Side-chain recognition between a nanobody and a glycyl-tRNA synthetase

Target, glycyl-tRNA synthetase from the Parcubacteria group (possibly a single domain): MVWLIARLSISIIISDRSVLVALLEAYQEEDNRIVLKLPARIAPYKAAVFPLLKNKPELVAKAREIYSQLTANSLGPIAWDDRGNIGKRYFAQDEIGTPSCVTVDFDTLEKDTVTVRDRDTMKQETVAISELADFIKKRL

Starting binder, a nanobody of 116 residues: QVQLQESGGGLVQAGGSLRLSCAASGNIGYIEFMGWYRQAPGKEREFVAGIVEDREYYADSVKGRFTISRDNAKNTVYLQMNSLKPEDTAVYYCAAALEDDDYTYWGQGTQVTVSS

Here is the predicted structure of the unmutated complex.
């Protein structure tokens, strides 16, 4: 199903052959995932925002604030996902080429920091909310 | 329908230690979150510590003194509480959340009392 979304995006972009070549080169099958290592400018979402747990209203409320802040910063489309465990959400975004996933967790509530997972390396960094938009912007 | 059973509460002197346990039973699918909250008289229930997968989270007020751990084979979470203070006196509640469910399951609570 993820490839149906990518296929529809390719249909929209077909008039730009350099983009088609980038999509074909971005596709990678790795041991534990399928990842679309897209240049950020052609990724459908520029970042995703995840509350760690959907049944913790304090996490969801904080995540919605961060989602709104990122959307207001003209970064491009921002995804939201509150379903399934965090690992499944990371891999779902990998399959559609989202460069960065932002997780809002219990440390966010205490310290105003989030974790940002990089699509390509799968490594996570702790980033202050006040620096988050610039952090993501540098990776687009 | 998940049932949570706490144990290990009691009375302890300041500076002492207690270990709380919470076992989940019933129709337990994948448990995404297990953790501990506490409520002192006249106060709101507050987060103490939790585990999501392999990540541990702590309220700043208990960090360095409390350690949470989980035995996934037994669906049991533990809270080791060291260097206890009178301010830690509360009813401690186990909480769990399943991956496919919007509901938080709560235990009945266990009293922890820390005397000066």
């Amino acid at each position: 199903m993820v490839w149906l979304i990518a296929r529809l995006s390719i249909s929209i972009i077909i008039s730009d052959r350099s983009v088609l070549v980038a999509l074909l080169e971005a596709y990678q099958e790795e041991d534990n995932r399928i990842v679309l290592k897209l240049p950020a400018r052609i990724a459908p979402y520029k970042a995703a925002v995840f509350p760690l747990l959907k049944n913790k209203p304090e996490l969801v409320a904080k995540a919605r604030e961060i989602y709104s802040q990122l959307t207001a910063n003209s970064l491009g489309p921002i995804a939201w996902d509150d379903r399934g465990n965090i690992g499944k959400r990371y891999f779902a975004q990998d399959e559609i080429g989202t460069p960065s996933c932002v997780t809002v967790d219990f440390d966010t509530l205490e310290k105003d920091t989030v974790t940002v997972r990089d699509r390509d390396t799968m490594k996570q960094e702790t980033v202050a909310i006040s620096e988050l938009a610039d952090f993501i912007k540098k990776r687009l | 329908q998940v049932q949570l059973q706490e144990s290990g509460g009691g009375l302890v002197q300041a500076g002492g230690s207690l270990r709380l346990s919470c076992a989940a039973s019933g129709n337990i699918g994948y448990i995404e979150f297990m953790g501990w909250y506490r409520q002192a008289p006249g106060k709101e229930r507050e987060f103490v510590a939790g585990i999501v997968e392999d990540r541990e989270y702590y309220a700043d007020s208990v960090k360095g003194r409390f350690t949470i751990s989980r035995d996934n084979a037994k669906n049991t979470v533990y809270l080791q509480m060291n260097s206890l203070k009178p301010e830690d006196t509360a009813v401690y509640y186990c909480a769990a959340a399943l991956e496919d469910d919007d509901y938080t399951y709560w235990g009945q609570g266990t009293q922890v009392t820390v005397s000066s």

The site combines an exposed hydrophobic patch with polar loops. Target Leu52, Leu53 and Phe106 meet binder Phe33, Phe47, Val52 and Tyr57. Beside them, target Lys54, Asn55 and Lys56, together with the stretch from Gly84 to Lys88, face the binder's acidic CDR3 loop. Residues are numbered sequentially along each chain, not by an antibody scheme.

All structures and binding effects described here are computed, and none is measured. Each variant is compared with the baseline, the best design up to that point.

1. Changing glutamate 53 to leucine in CDR2 is predicted to improve binding. The glutamate only grazes target Asn85, and the leucine lies just as lightly against target Ile86 and Gly87. The benefit may be indirect, since binder Glu32 now packs against target Asn85 and binder Asp100 forms a hydrogen bond to the backbone of target Gly84. This variant becomes the baseline.

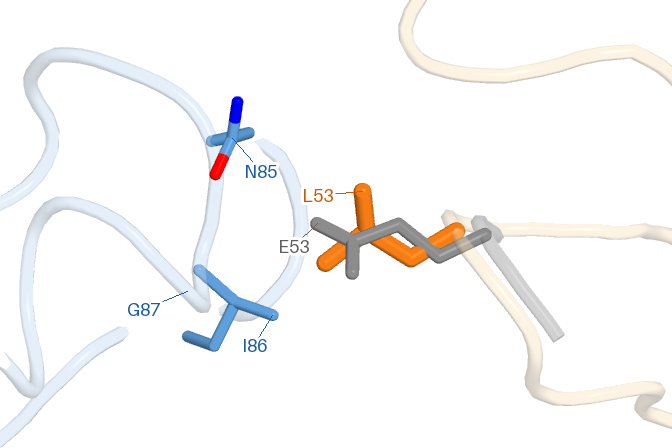
Glutamate 53 to leucine near target Asn85, Ile86 and Gly87, with the old side chain gray, the new one orange and target residues blue. Throughout, dashed lines are the polar contacts of just the one model drawn; only those that persist from model to model count as bonds in the text.

2. Tyrosine 57 to glycine, alanine 97 to serine and threonine 104 to tyrosine together have a strongly negative predicted effect. No reliable binding arrangement emerges. Glycine removes the ring that rests on target Leu52, Asp105 and Phe106, while a bulky tyrosine replaces the threonine that hydrogen-bonds to target Asn55 and Lys56. Either loss could matter, and the baseline stands.

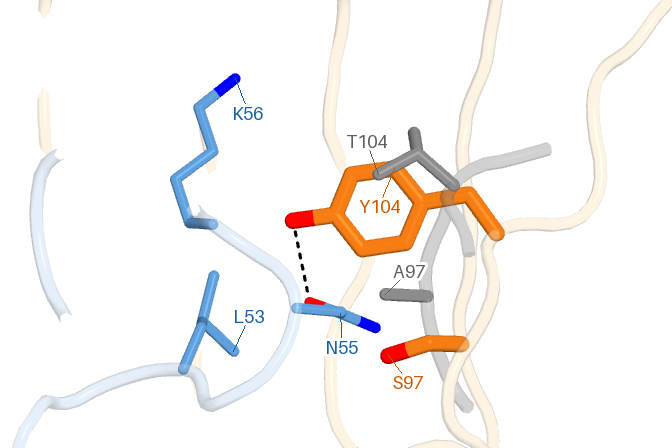
Threonine 104 to tyrosine and alanine 97 to serine, with target Leu53, Asn55 and Lys56.

3. Tyrosine 30 to valine, tyrosine 57 to leucine and alanine 59 to serine are predicted to impair binding severely. The binder's placement becomes uncertain, and the changes are dropped. In the baseline, Tyr30 has no consistent target contact and Ala59 only brushes target Glu110. Suspicion therefore falls on position 57, where leucine lacks the broad, flat face of a ring, although that change is not tested alone.

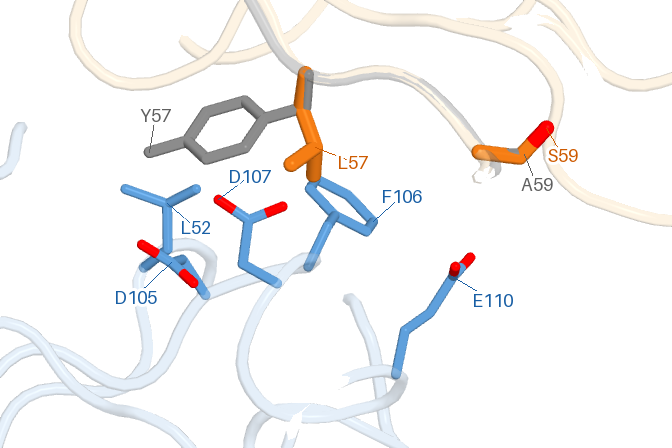
Tyrosine 57 to leucine and alanine 59 to serine, superimposed on the baseline pose, with target Leu52, Asp105, Phe106, Asp107 and Glu110.

4. For aspartate 102 to proline in CDR3, the predicted effect is neutral. A salt bridge to target Lys54 gives way to a glancing contact with target Asn55, and binder Glu99 gains packing against target Lys88. The bridge seems dispensable, as ion pairs exposed to water often are. The baseline keeps its aspartate.

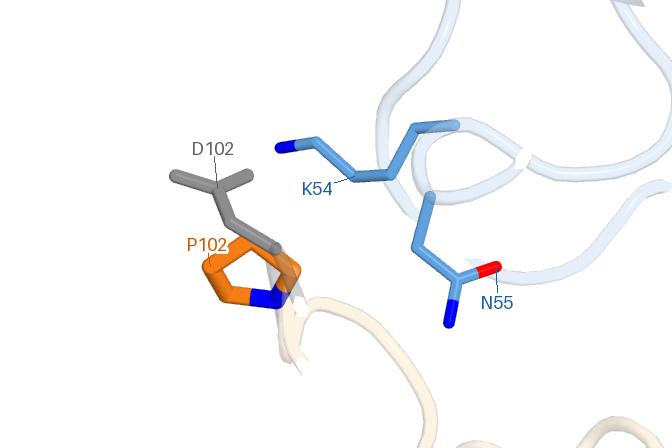
Aspartate 102 to proline beside target Lys54 and Asn55.

5. Threonine 104 to isoleucine is predicted to impair binding greatly. The complex no longer takes a dependable shape. Both side chains branch at the beta carbon, but isoleucine is larger and has no hydroxyl to offer target Asn55 and Lys56. This isolated change suggests that the position needs a compact polar group, and threonine stays.

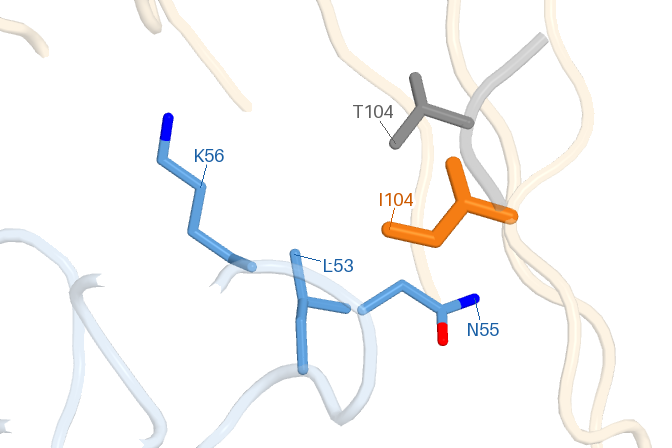
Threonine 104 to isoleucine, with target Leu53, Asn55 and Lys56.

6. With leucine 53 to isoleucine, aspartate 100 to phenylalanine and tyrosine 103 to phenylalanine, the predicted effect is negative. The isoleucine packs against target Asn85 and Ile86, and binder residue 103 keeps its backbone hydrogen bond to target Asn55. Binder Phe100, however, trades the aspartate's bond to the target Gly84 backbone for a faint contact with target Lys54. That trade may contribute to the decline, and none of the changes is kept.

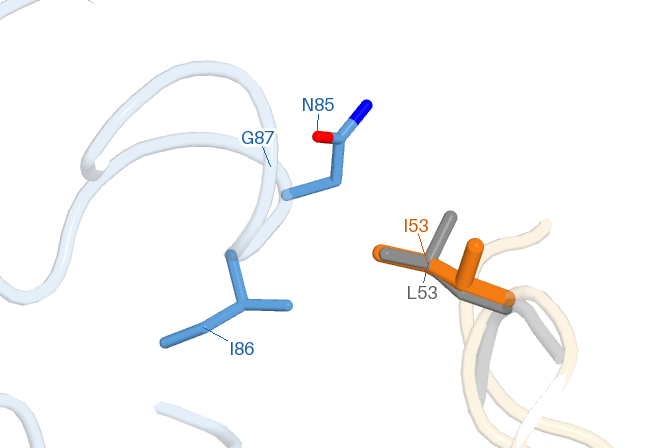
Leucine 53 to isoleucine next to target Asn85, Ile86 and Gly87.

7. Tyrosine 57 to tryptophan, glutamate 99 to histidine and aspartate 101 to asparagine have a large negative predicted effect. The binder finds no convincing position, so the baseline holds. Tryptophan may fit poorly over target Leu52 and Phe106, and histidine cannot reproduce the glutamate's salt bridge to target Lys88. CDR3 also loses negative charge opposite a lysine-rich surface. These possible causes cannot be separated.

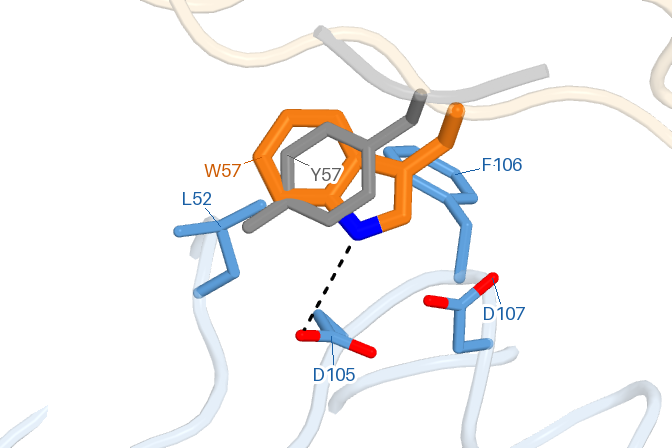
Tyrosine 57 to tryptophan, with target Leu52, Asp105, Phe106 and Asp107.

8. Phenylalanine 33 to threonine in CDR1 is predicted to impair binding sharply. No well-defined complex remains. The ring spans target Leu53, Lys56 and Phe106, linking the hydrophobic patch to the neighboring polar loop. Threonine is probably too short and too polar to fill this space, and phenylalanine is retained.

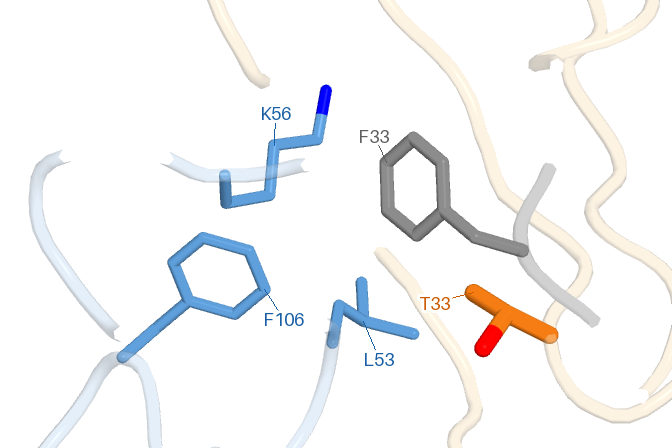
Phenylalanine 33 to threonine among target Leu53, Lys56 and Phe106.

9. Aspartate 54 to glutamate in CDR2 leaves predicted binding about the same. Neither side chain has a lasting contact with the target, and the charge is conserved. Binder Glu99 picks up packing against target Lys88 without evident benefit. The baseline is unchanged.

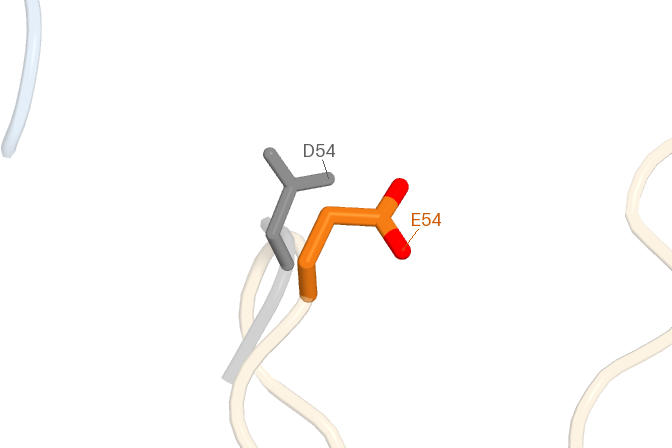
Aspartate 54 to glutamate, with no target residue near enough to be drawn.

10. Leucine 53 to glutamate, alanine 97 to leucine and threonine 104 to aspartate have a positive predicted effect. Binder Asp104 keeps the hydrogen bond to target Asn55 and forms a salt bridge with target Lys56, consistent with a need for a small polar residue. Binder Leu97 packs against target Asn55, the restored Glu53 bonds to the target Gly87 backbone, and binder Tyr57 extends its packing to target Asp107. Together these appear to outweigh lost hydrogen bonds from binder Asp60, Glu99 and Asp100. All three changes enter the baseline.

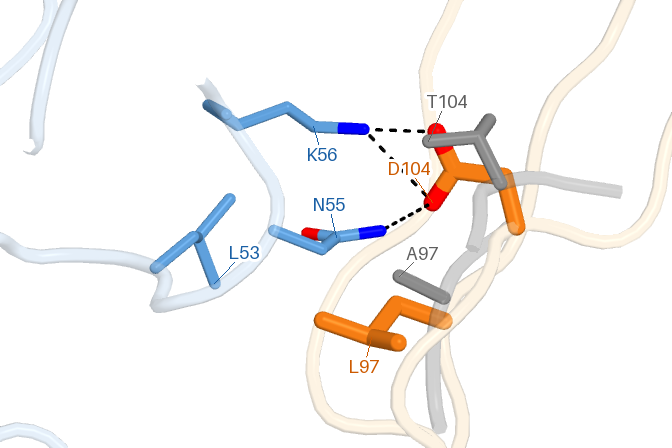
Threonine 104 to aspartate and alanine 97 to leucine, with target Leu53, Asn55 and Lys56.

11. Glutamate 53 to tyrosine, arginine 55 to lysine and tyrosine 103 to arginine are predicted to impair binding greatly. The new tyrosine packs against target Asn85 and Ile86 and bonds to the latter's backbone. However, binder Lys55 loses the arginine's hydrogen bond to target Gln124, and binder Asp104 loses its bond to target Asn55. The changes also add net positive charge, which may suit this lysine-rich site poorly. The variant is set aside.

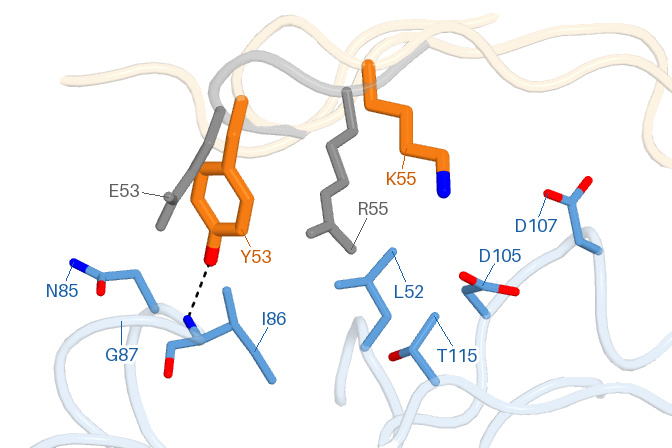
Glutamate 53 to tyrosine and arginine 55 to lysine, with target residues including Asn85, Ile86, Gly87, Asp105 and Asp107.

12. For tyrosine 103 to aspartate, the predicted effect is strongly negative. Either residue only skims target Asn55, so direct contact does not explain the result. Elsewhere, the salt bridge from binder Asp104 to target Lys56 and the bond from binder Arg55 to target Gln124 disappear, although binder Tyr37 and Asp102 gain hydrogen bonds. The tyrosine may help shape CDR3, or another acid may strain an already acidic loop. Tyrosine remains in the baseline.

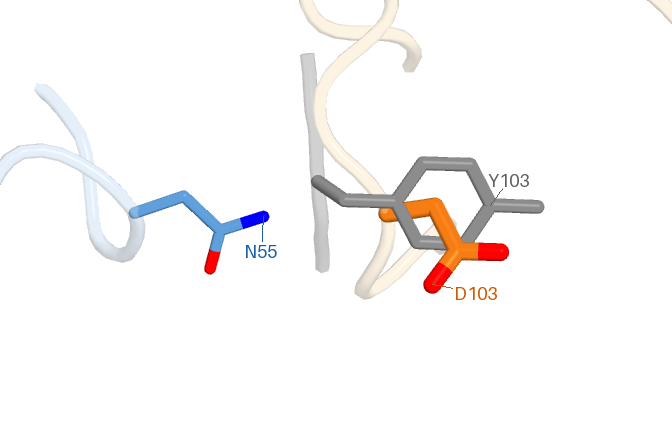
Tyrosine 103 to aspartate beside target Asn55.

13. Valine 52 to tyrosine in CDR2 is predicted to impair binding. The ring keeps the packing against target Leu52 and Leu53, and reaches target Ile86 with both packing and a backbone hydrogen bond. Binder Tyr57 and Asp60 also gain bonds, but binder Glu32 loses its packing against target Leu53. The larger side chain may disturb an existing close fit, and valine is kept.

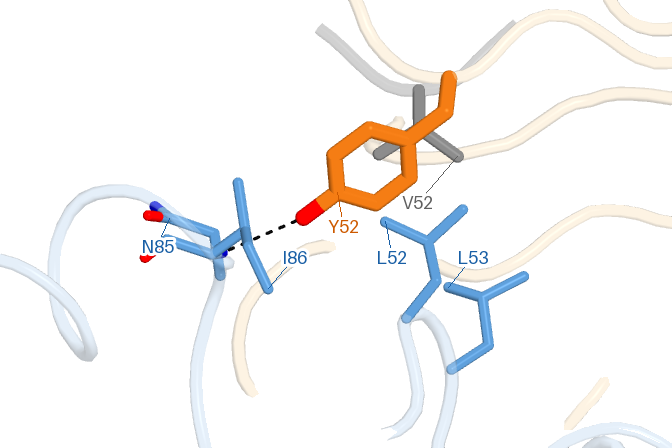
Valine 52 to tyrosine, with target Leu52, Leu53, Asn85 and Ile86.

14. Isoleucine 28 to aspartate, leucine 97 to aspartate and aspartate 104 to threonine are predicted to improve binding. The salt bridge to target Lys56 moves to binder Asp97, while the restored Thr104 bonds to that lysine and to the target Asn55 backbone. Binder Glu99 gains packing against target Asn85, and binder Asp101 adds a backbone bond to target Asn55. Giving the lysine both an acid and a hydroxyl is a plausible advantage. Binder Asp28 makes no persistent contact, and its share is unknown. This variant becomes the baseline.

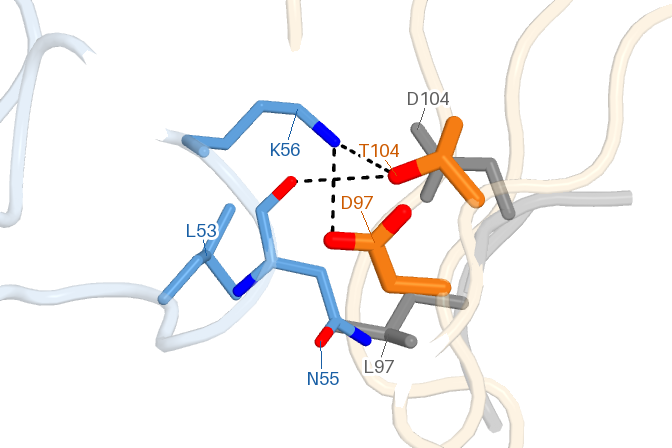
Aspartate 104 to threonine and leucine 97 to aspartate, with target Leu53, Asn55 and Lys56.

15. The predicted effect of glutamate 53 to valine, glutamate 99 to glutamine and aspartate 101 to glutamate is negative. Binder Glu99 has packed against target Gly84 and Asn85, hydrogen-bonded to Asn85 and paired with Lys88, whereas neutral glutamine keeps only fleeting contact. Binder Val53 loses touch with the target, and residue 101 loses its backbone bond to target Lys54. New salt bridges from binder Arg55 to target Asp105 and Asp107 apparently fail to compensate. The baseline stands.

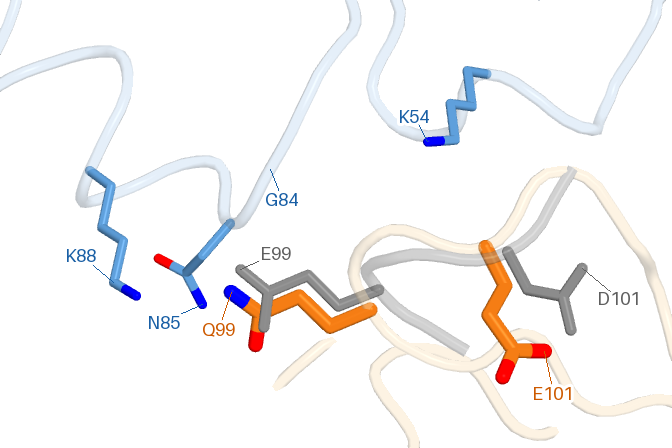
Glutamate 99 to glutamine and aspartate 101 to glutamate, with target Lys54, Gly84, Asn85 and Lys88.

16. Valine 52 to proline, alanine 59 to proline and aspartate 97 to serine are predicted to impair binding severely. Binder Ser97 hydrogen-bonds to target Asn55 and Lys56 but gives up the salt bridge, and binder Glu99 stops packing against target Asn85. Binder Arg55 again pairs with target Asp105 and Asp107. The prolines preserve the earlier contacts, yet may strain the backbone around CDR2. Blame cannot be divided, and the changes are discarded.

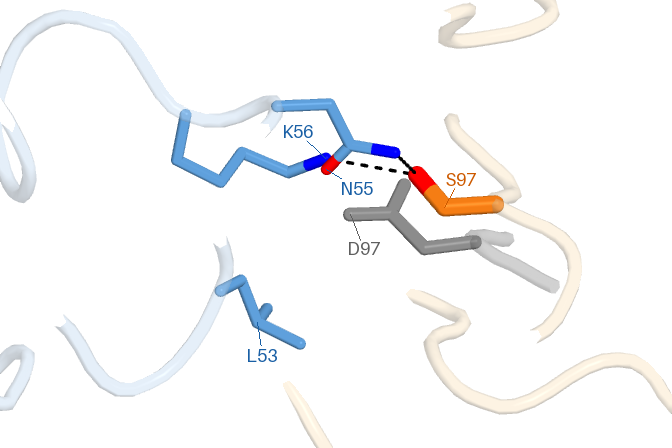
Aspartate 97 to serine near target Leu53, Asn55 and Lys56.

17. Phenylalanine 33 to histidine, aspartate 97 to glutamate and tyrosine 103 to tryptophan have a strongly negative predicted effect. The histidine still packs against target Leu53 but no longer against Lys56 or Phe106, which fits the earlier result with threonine. Binder Glu97 preserves the salt bridge to target Lys56, though binder Thr104 loses its bond to that lysine. The tryptophan hardly meets target Asn55. The baseline is retained.

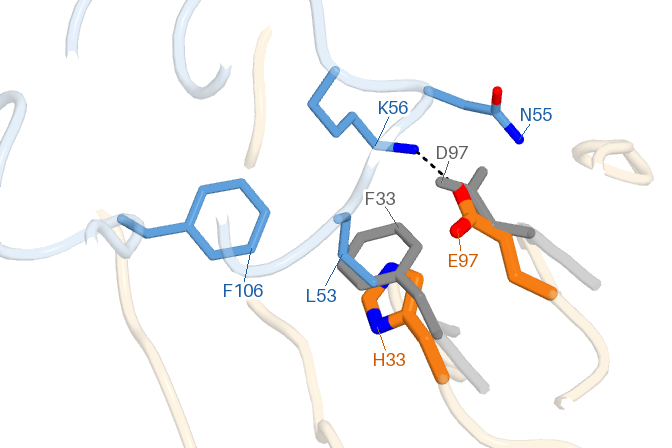
Phenylalanine 33 to histidine and aspartate 97 to glutamate, with target Leu53, Asn55, Lys56 and Phe106.

18. With tyrosine 58 to phenylalanine, the predicted effect is negligible. Unlike its neighbor Tyr57, this binder residue has no regular contact with the target in either form, so its hydroxyl probably contributes little. The change is not adopted.

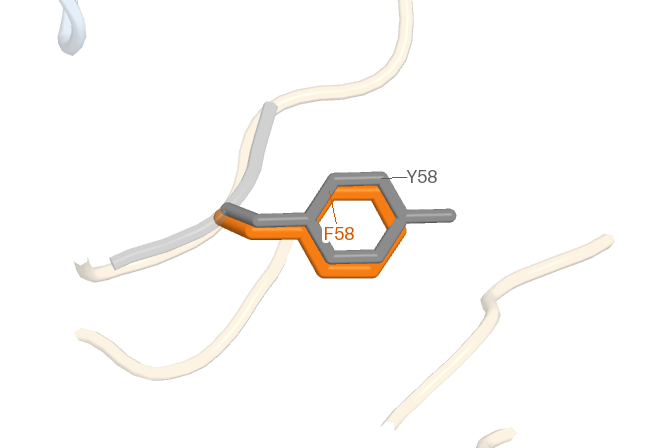
Tyrosine 58 to phenylalanine, with no target residue within drawing range.

The best design overall is variant 14: QVQLQESGGGLVQAGGSLRLSCAASGNDGYIEFMGWYRQAPGKEREFVAGIVEDREYYADSVKGRFTISRDNAKNTVYLQMNSLKPEDTAVYYCAADLEDDDYTYWGQGTQVTVSS

Its net changes from the start are isoleucine 28 to aspartate and alanine 97 to aspartate. It is predicted to bind far better than the starting nanobody, and its interface is modelled with confidence.

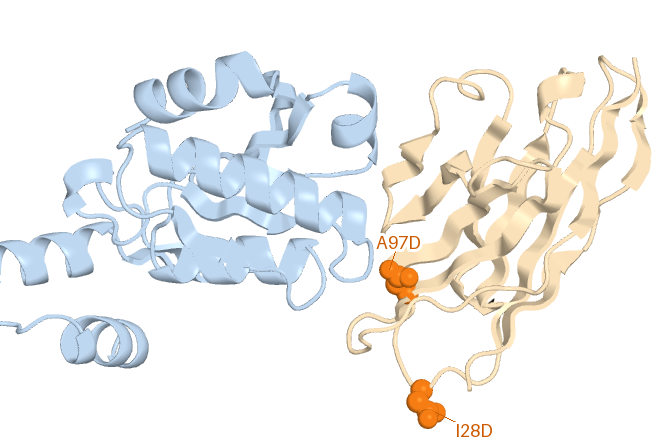
The final complex, with the target pale blue, the binder pale orange and side chains that differ from the start as orange spheres.

The predictions favor a binder that covers target Leu52, Leu53 and Phe106 with closely fitting hydrophobic groups. The evidence is clearest for phenylalanine at binder position 33 and a compact valine at 52. Phe47 and Tyr57 complete the cover, although Phe47 is never varied and Tyr57 is changed only in combinations.

Along the polar edge, the predictions favor acids placed opposite particular lysines: binder Asp97 at target Lys56 and binder Glu99 at target Lys88. Position 104 suits a small polar residue, threonine or aspartate, that can engage target Asn55 and Lys56. Tyrosine is preferred at 103 despite its slight contact, while positions 54, 58 and 102 tolerate the changes tried.

The changes to avoid are a smaller, polar residue at 33, extra bulk at 52, a hydrophobic residue at 104 and an acid at 103. Neither more negative charge nor more contact reliably improves predicted binding, and both appear useful only where the surrounding fit is preserved.